The target was the ribonuclease VapC.

Target sequence: MFLLDTNVISELFRPIPNPAVLAWYDQTPKRELFLSAITVAELDQGVALLPEGRRKEGLRAAVTTLVEMDFRDRVLSFDLEAAWQYGVLVEARSRQGLSVSVNDALIAAIALSRRCVVVTRNQKDFCGVAALQIFNPFEAAESGDADGSDD

Starting minibinder: QKYEYLKFLSKYSFSLFYLLAKKLFEKADEEDKEEIEEVLEKMEKVRKRLRENGTDEFDDDDEDVLDEAIEVYLEHKEILK

Predicted starting complex, target first:
């Protein structure tokens, strides 16, 4: 089970996605691909901040279709089991003097409770959690920018 | 704020609408496939140009293609159910 971080989903939406990320996404069985409700909330926030108009209407409908059709029954909630993992995770990182964003901690807690591999560009945001499995699909693109474009 | 909106749509929605247009094409009847195919061809030209120029930034013509893709999606999205 692969739990996709927001940065991975956002990469897939770019006009020219990273080829390694796209190839990994395309070759991975859809039944193995999951979103957290935290990621859905972050996507929805991005839509909500757009000016009113056809573009906002279109993007809202498209995000809804992606979630309800491509990830139907594969959106993981922050439930009570994840809540118990959250406390353990925060305690362990605090003992190491490491801070973590609330949203990243919620995603990690969901992944621990459901035994998911977190798929992310930013492995450093999830470090210090020994039981957490992490996969970075961007690593195959270590030479950086295609054709010299900047981030 | 307007600049943020344009960057968000051009950077974070183009491939989503491209993927959705491909799904629509697979499921559409013959009458609708031609319109969907036309927008897919326009979108492929945008992607090819961006790759050749090494840029992720849209110009006004690219924005028009994105608007057309959004309209095609909104018109046909019920097919995906």
């Amino acid at each position: 089970m692969f739990l996709l971080d927001t940065n991975v989903i956002s990469e897939l939406f770019r006009p020219i996605p990273n080829p390694a990320v796209l190839a990994w996404y395309d070759q991975t069985p859809k039944r193995e691909l999951f979103l957290s409700a935290i990621t859905v909330a972050e996507l929805d926030q991005g839509v909500a901040l757009l000016p009113e108009g056809r573009r906002k209407e279109g993007l809202r409908a498209a995000v809804t279709t992606l979630v309800e059709m491509d990830f139907r029954d594969r959106v993981l909630s922050f439930d009570l089991e994840a809540a118990w993992q959250y406390g353990v995770l925060v305690e362990a990182r605090s003992r190491q003097g490491l801070s973590v964003s609330v949203n990243d901690a919620l995603i990690a807690a969901i992944a621990l409770s459901r035994r998911c591999v977190v798929v992310t560009r930013n492995q450093k945001d999830f470090c210090g959690v020994a039981a957490l499995q992490i996969f970075n699909p961007f690593e195959a693109a270590e030479s950086g920018d295609a054709d010299g474009s900047d981030d | 704020q307007k600049y943020e909106y344009l960057k968000f749509l051009s950077k974070y929605s183009f491939s989503l609408f491209y993927l959705l247009a491909k799904k629509l094409f697979e499921k559409a009847d013959e009458e609708d496939k031609e319109e969907i195919e036309e927008v897919l061809e326009k979108m492929e030209k945008v992607r090819k140009r961006l790759r050749e120029n090494g840029t992720d930034e849209f110009d006004d013509d690219d924005e028009d293609v994105l608007d057309e893709a959004i309209e095609v999606y909104l018109e046909h999205k019920e097919i995906l159910k």

All structures and outcomes here are computational predictions, and none has been tested by experiment.

## Y5M, L6E and L50Y

In binder helix 1, Tyr5 lay against target Leu50 and Pro51, and Leu6 grazed target Arg55. The binder's own Leu50, in helix 2, touched target Ile16. The predicted effect of mutating all three was inconsequential, so the starting design remained the reference.

The binder shifted, placing Met5 on target Leu43 and Gly46, Glu6 on target Gly46, Leu49 and Leu50, and Tyr50 on target Pro15. Losses elsewhere, including a backbone hydrogen bond to target Arg14, may have offset these contacts.

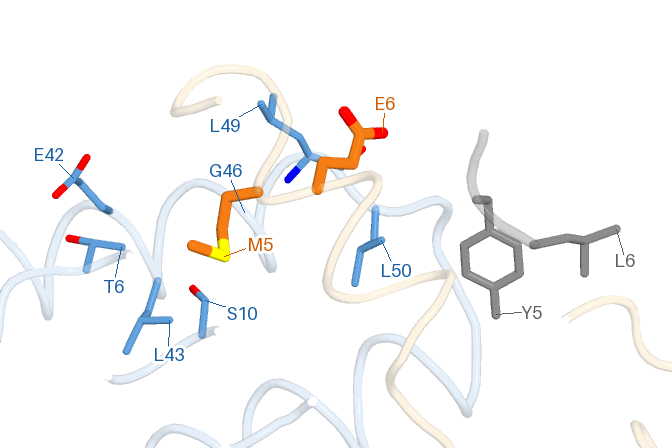
Y5M and L6E near target Leu43, Gly46, Leu49 and Leu50, with the old binder laid onto the new pose (old side chains gray, new ones orange, target residues blue). Only one of the repeated predictions is pictured each time, with dashes for its possible hydrogen bonds; the text goes by what most predictions agree on, which may be fewer bonds.

## S15G

Ser15 in helix 1 rested on target Phe13 and hydrogen-bonded to the target backbone at Phe13 and Arg14. For predicted binding, S15G was beneficial, and it became the reference.

Gly15 kept only the backbone bond to Phe13. The pose changed, and binder Arg47 gained a hydrogen bond to the backbone of target Pro15. Removing the side chain may have let the binder settle better against this target loop.

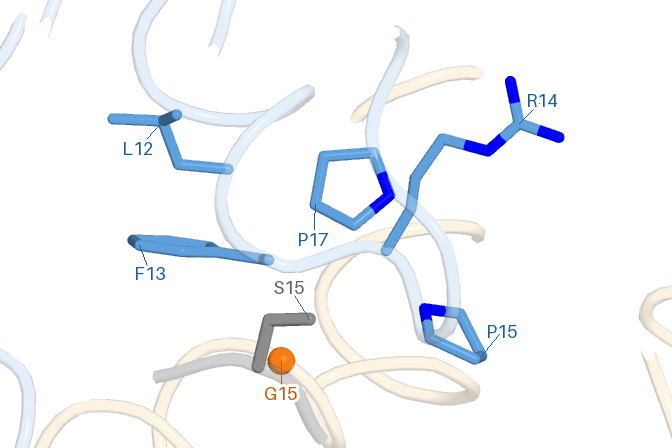
S15G beside target Phe13, Arg14 and Pro15.

## L20I

Leu20, further along helix 1, touched target Ala62. After L20I, the binder was expected to bind more loosely, so leucine stayed.

Ile20 touched the same alanine, leaving the loss unexplained by contacts. Isoleucine branches closer to the backbone, which might fit this helical site less well.

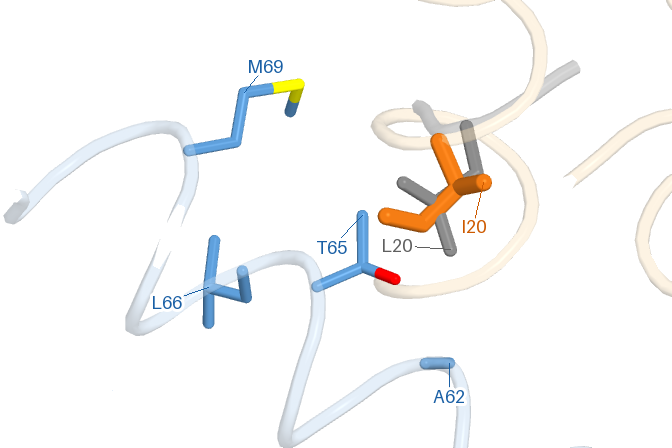
L20I near target Ala62, Thr65 and Leu66.

## Y5H, Y12G and E71D

In the reference, both helix 1 tyrosines made only glancing contact, Tyr5 with target Ser10 and Tyr12 with target Phe13 through Pro15. Glu71 in helix 3 formed a salt bridge with target Arg54. This mutant was modelled to bind better, and all three mutations were kept.

His5 and Gly12 hardly engaged the target. Asp71 preserved the salt bridge, and binder Leu74 now also reached Arg54. Shedding bulky, underused rings or shortening the acid could have helped, but no mutation was tested alone.

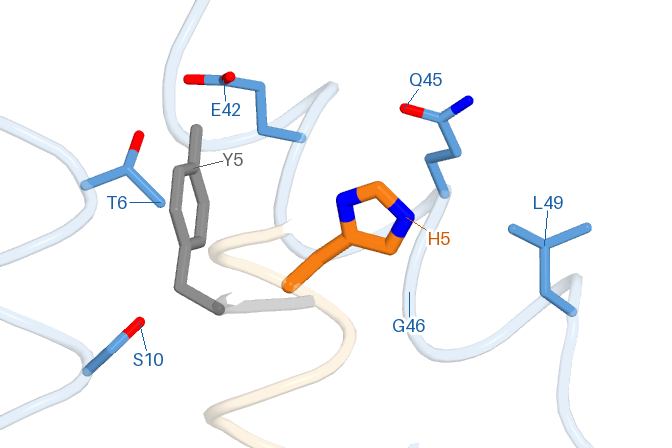
Y5H near target Ser10, Glu42 and Gly46.

## S13Y, R51M and L80T

Ser13 in helix 1 brushed target Phe13 and Leu59, Arg51 in helix 2 lay on target Ile16, and Leu80 in helix 3 skimmed target Thr65 and Met69. With these mutations, the design ranked below the reference in predicted binding and was dropped.

Tyr13 made fuller contact with target Phe13 and Leu59, Met51 stayed on target Ile16, and Thr80 grazed target Met69. These contacts offered no clear cause for the decline.

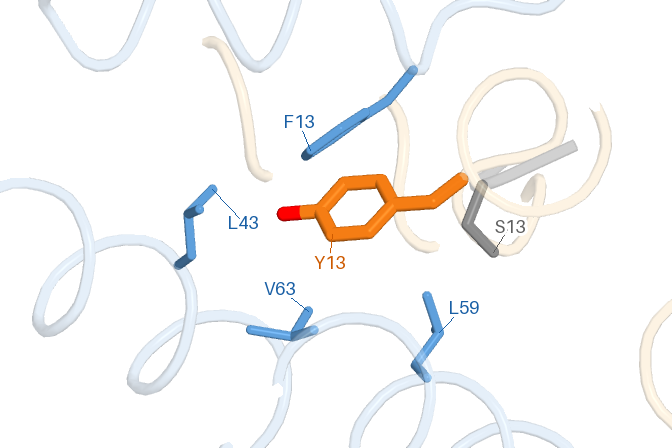
S13Y among target Phe13, Leu43, Leu59 and Val63.

## E4D, F14K and L66R

In helix 1, Glu4 had no lasting target contact and Phe14 covered target Pro15. Leu66 in helix 3 lightly touched target Arg55. Together, the mutations were predicted to reduce affinity sharply and were discarded.

Asp4 remained unengaged, Lys14 scarcely reached the proline, and Arg66 put a positive charge beside target Arg55, which lost its salt bridge to binder Asp67. Lost aromatic packing and charge repulsion were both plausible causes.

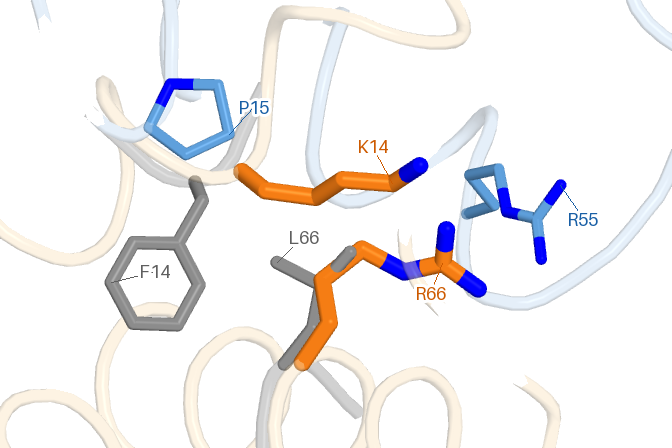
F14K and L66R with target Pro15 and Arg55.

## L66P

Binder Leu66, with its light contact to target Arg55, was next mutated alone. The computed verdict on L66P was detrimental, and the reference stood.

Pro66 made no stable target contact, and binder Glu63 lost its hydrogen bond and salt bridge to Arg55. Proline lacks the backbone amide hydrogen that a helix relies on, so it probably distorted this stretch of helix 3.

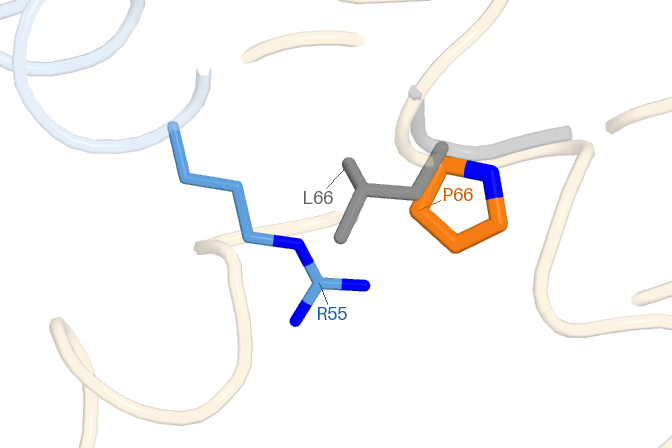
L66P near target Arg55.

## Y73F

Tyr73 in helix 3 sat on target Ala61 and Ala62, hydrogen-bonding to the Ala61 backbone and to target Thr65. As far as modelled binding went, Y73F was beneficial, and it was carried forward.

Phe73 gave up both hydrogen bonds and packed against all three residues. This suggested that the ring was the useful part, and that the hydroxyl did not repay the cost of leaving water for a largely nonpolar patch.

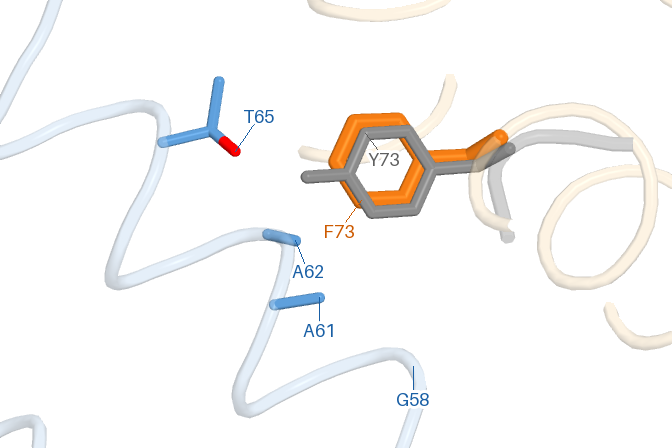
Y73F against target Ala61, Ala62 and Thr65.

## K11G, F17Y and L19M

All three sites lay in helix 1. Lys11 grazed target Pro15, Phe17 covered target Gly58, Leu59 and Ala62, and Leu19 had no consistent target partner. After these mutations, the binder was predicted to bind tighter and became the reference.

Tyr17 retained the ring's contacts and added hydrogen bonds to the backbone of Gly58 and Leu59. Met19 reached target Tyr25, Gly11 remained marginal, and binder Phe14 regained a backbone bond with target Phe13. The added bonds may have helped, though the credit could not be divided among the mutations.

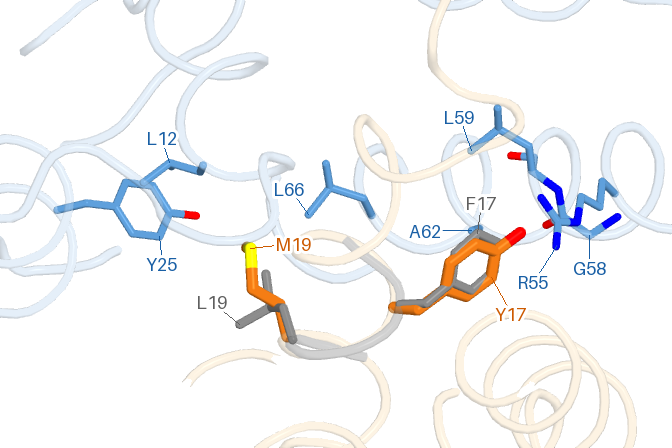
F17Y and L19M with target Tyr25, Gly58, Leu59 and Ala62.

## G11W and L16Q

In helix 1, Gly11 skimmed target Phe13 through Pro15, while Leu16 nestled against target Phe13, Ala62 and Leu66. The mutant was computed to bind about as well as the reference and was not adopted.

Trp11 lay on target Arg14 and Pro15, and Gln16 traded the Leu66 contact for a hydrogen bond to the target's Ala62 backbone. Binder Phe14 lost its backbone bond, so gains and losses may have balanced.

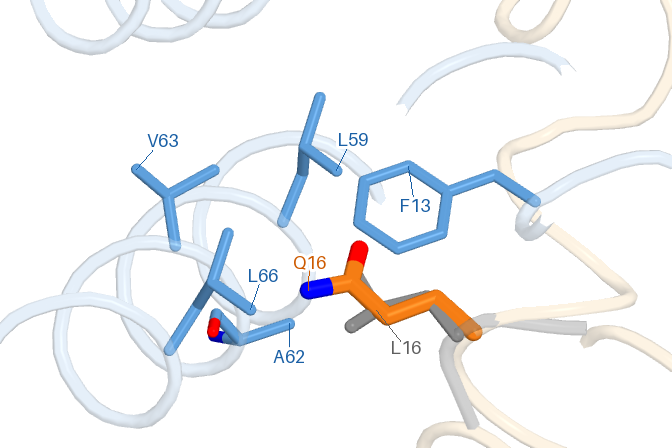
L16Q among target Phe13, Ala62 and Leu66.

## L74F and L80E

In helix 3, Leu74 contacted target Arg54 and Gly58, and Leu80 now rested on target Thr65 and Met69. The double mutant fell below the reference as a predicted binder, and both leucines stayed.

Phe74 spread onto target Glu57 and Ala61, but Glu80 left the interface, and binder Tyr17 lost packing against target Gly58 and Leu59. The larger ring may have crowded Tyr17, or the acid may have suited the methionine surface poorly.

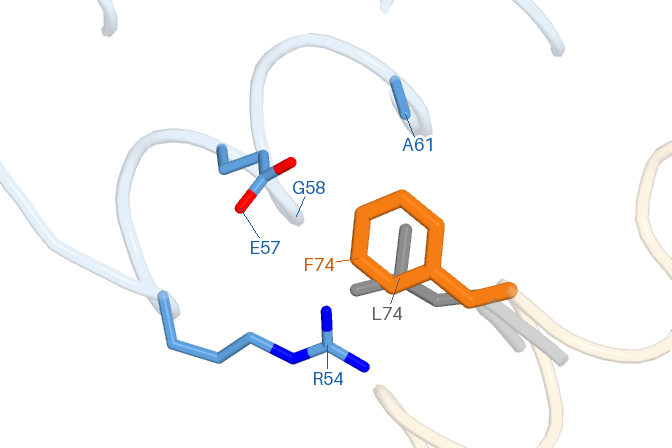
L74F near target Arg54, Glu57, Gly58 and Ala61.

## K81R

Lys81, at the binder's C-terminus, had no persistent target contact. K81R was predicted to preserve affinity, and the reference was unchanged.

Arg81 only brushed target Met69. Exchanging one positive side chain for another at the rim presumably altered little.

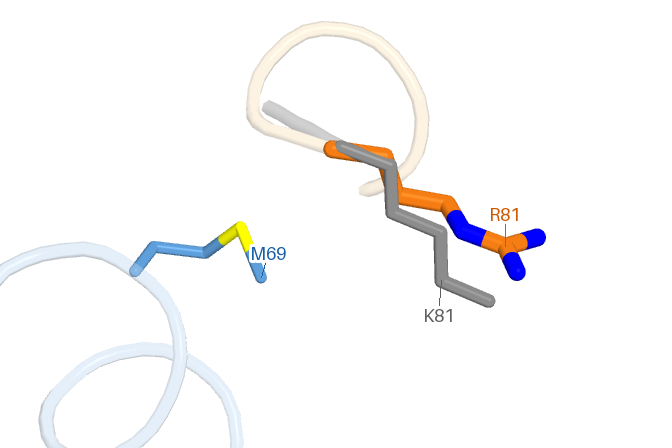
K81R near target Met69.

## G12W, Y17Q and E63H

Binder Gly12 lightly touched target Phe13 and Arg14, and Tyr17 both covered and hydrogen-bonded to target Gly58 and Leu59. Glu63 in helix 3 held target Arg55 through a salt bridge and a backbone hydrogen bond. The combination was judged detrimental to predicted binding and was set aside.

Trp12 packed broadly, reaching target Phe13, Leu43, Leu59 and Val63. Gln17 kept a bond to target Gly58 but lost the ring's packing, and His63 simply leaned on target Arg55. Losing the ring may have outweighed the tryptophan's contacts, although its effect was not isolated.

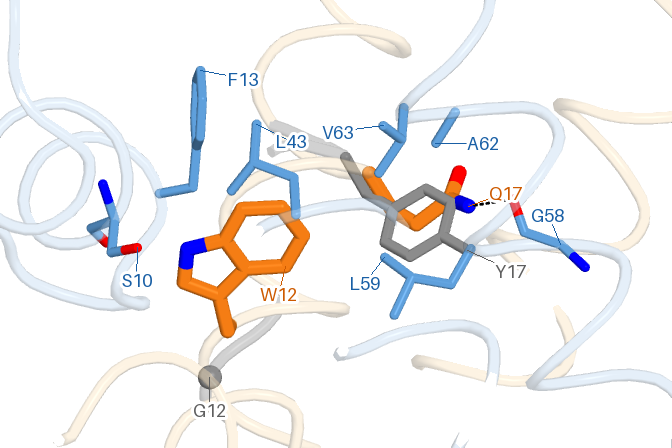
Y17Q and G12W with target Phe13, Leu43, Gly58 and Leu59.

## I70H

Ile70 in helix 3 lay against target Arg55. For modelled binding, I70H was severely detrimental, and isoleucine was retained.

His70 instead touched target Gly58 and hydrogen-bonded to the backbone of target Arg54, while binder Tyr17 lost its packing on Gly58. A polar ring was probably a poor substitute for an aliphatic group alongside the arginine, and it may also have intruded on Tyr17.

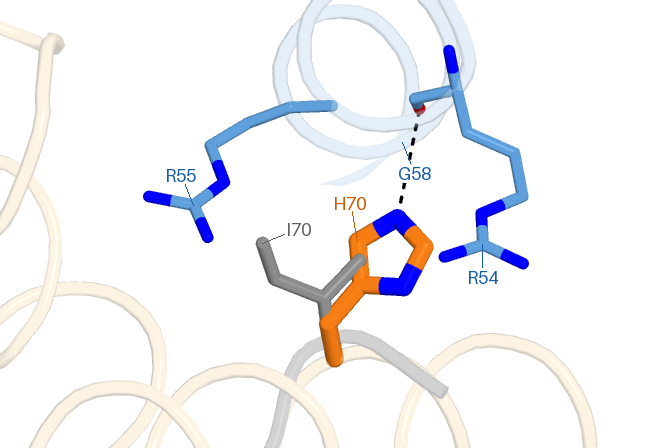
I70H beside target Arg54, Arg55 and Gly58.

## L16R and E63Y

Binder Leu16 contacted target Phe13, Ala62 and Leu66, and binder Glu63 paired with target Arg55. After both mutations, the binder was expected to bind as before, so neither was kept.

Arg16 still touched target Phe13 and Leu66, adding a salt bridge to target Asp70 and a hydrogen bond to the Ala62 backbone. Tyr63 rested on Arg55. The new polar contacts may have compensated for the lost salt bridge and for the backbone bond that binder Phe14 also gave up.

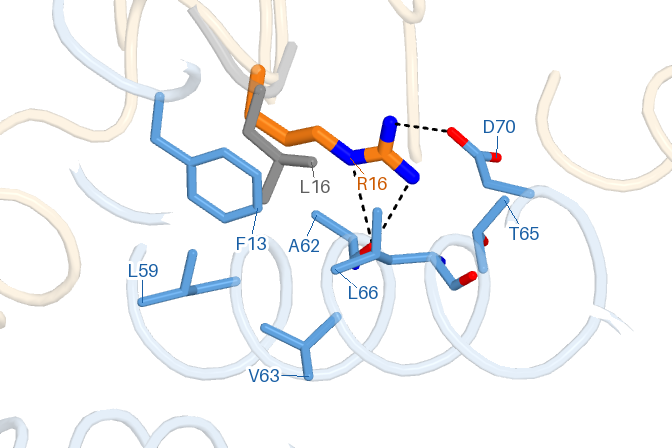
L16R with target Phe13, Ala62, Leu66 and Asp70.

## E4L and E63M

Glu4, early in helix 1, had no regular target partner, whereas Glu63 made its salt bridge and backbone hydrogen bond with target Arg55. This mutant was predicted to bind better and became the reference.

Leu4 met target Leu43, and Met63 lay along target Arg55. Binder Gln1 also reached target Thr6 and Glu42, and His5 reached target Gly46. Closer packing at the binder's N-terminus plausibly helped, though the two mutations were not separated. The salt bridge from position 63 appeared dispensable here.

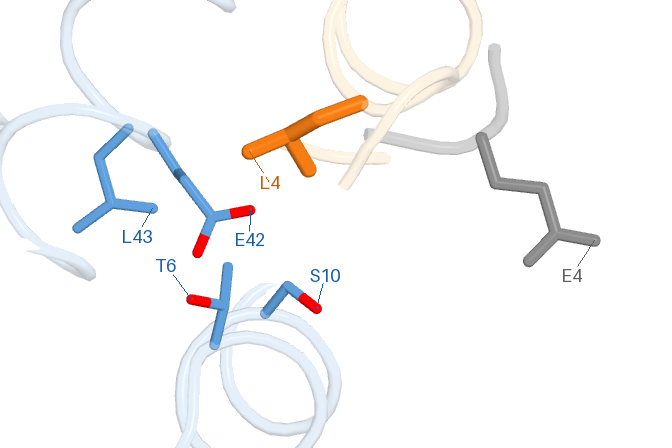
E4L near target Thr6, Glu42 and Leu43, with the old binder laid onto the new pose.

## What the predictions favored

The E4L and E63M mutant was the best design overall, with far better predicted binding than the start. It carried E4L, Y5H, K11G, Y12G, S15G, F17Y, L19M, E63M, E71D and Y73F.

Final sequence: QKYLHLKFLSGGSFGLYYMLAKKLFEKADEEDKEEIEEVLEKMEKVRKRLRENGTDEFDDDDMDVLDEAIDVFLEHKEILK

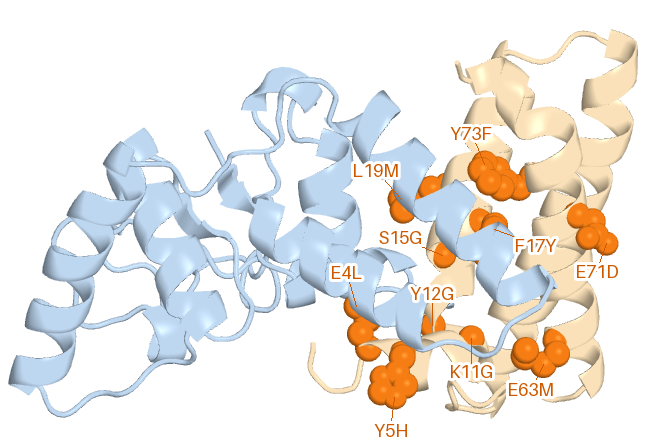
The final complex, with the target pale blue, the binder pale orange and side chains that differ from the start as orange spheres.

Against target Phe13 through Pro15, the predictions favored an aromatic residue at binder position 14 and glycine at 15, both bonding backbone to backbone. Along the target helix from Gly58 to Thr65, they favored the rings of binder Tyr17 and Phe73, flanked by leucines at 20, 74 and 80. Target Arg54 and Arg55 were best met by acids at binder positions 71 and 67, with nonpolar packing from Ile70. Binder Leu4 and Phe8 covered the hydrophobic surface around target Leu43 and Leu50, while binder positions 16 and 63 tolerated varied side chains in combination mutants.

The predictions argued against histidine at binder position 70, proline at 66 and isoleucine at 20. They also disfavored combinations that removed the ring at 14 or 17, placed a positive charge beside target Arg55, or paired extra bulk at 74 with an acid at 80.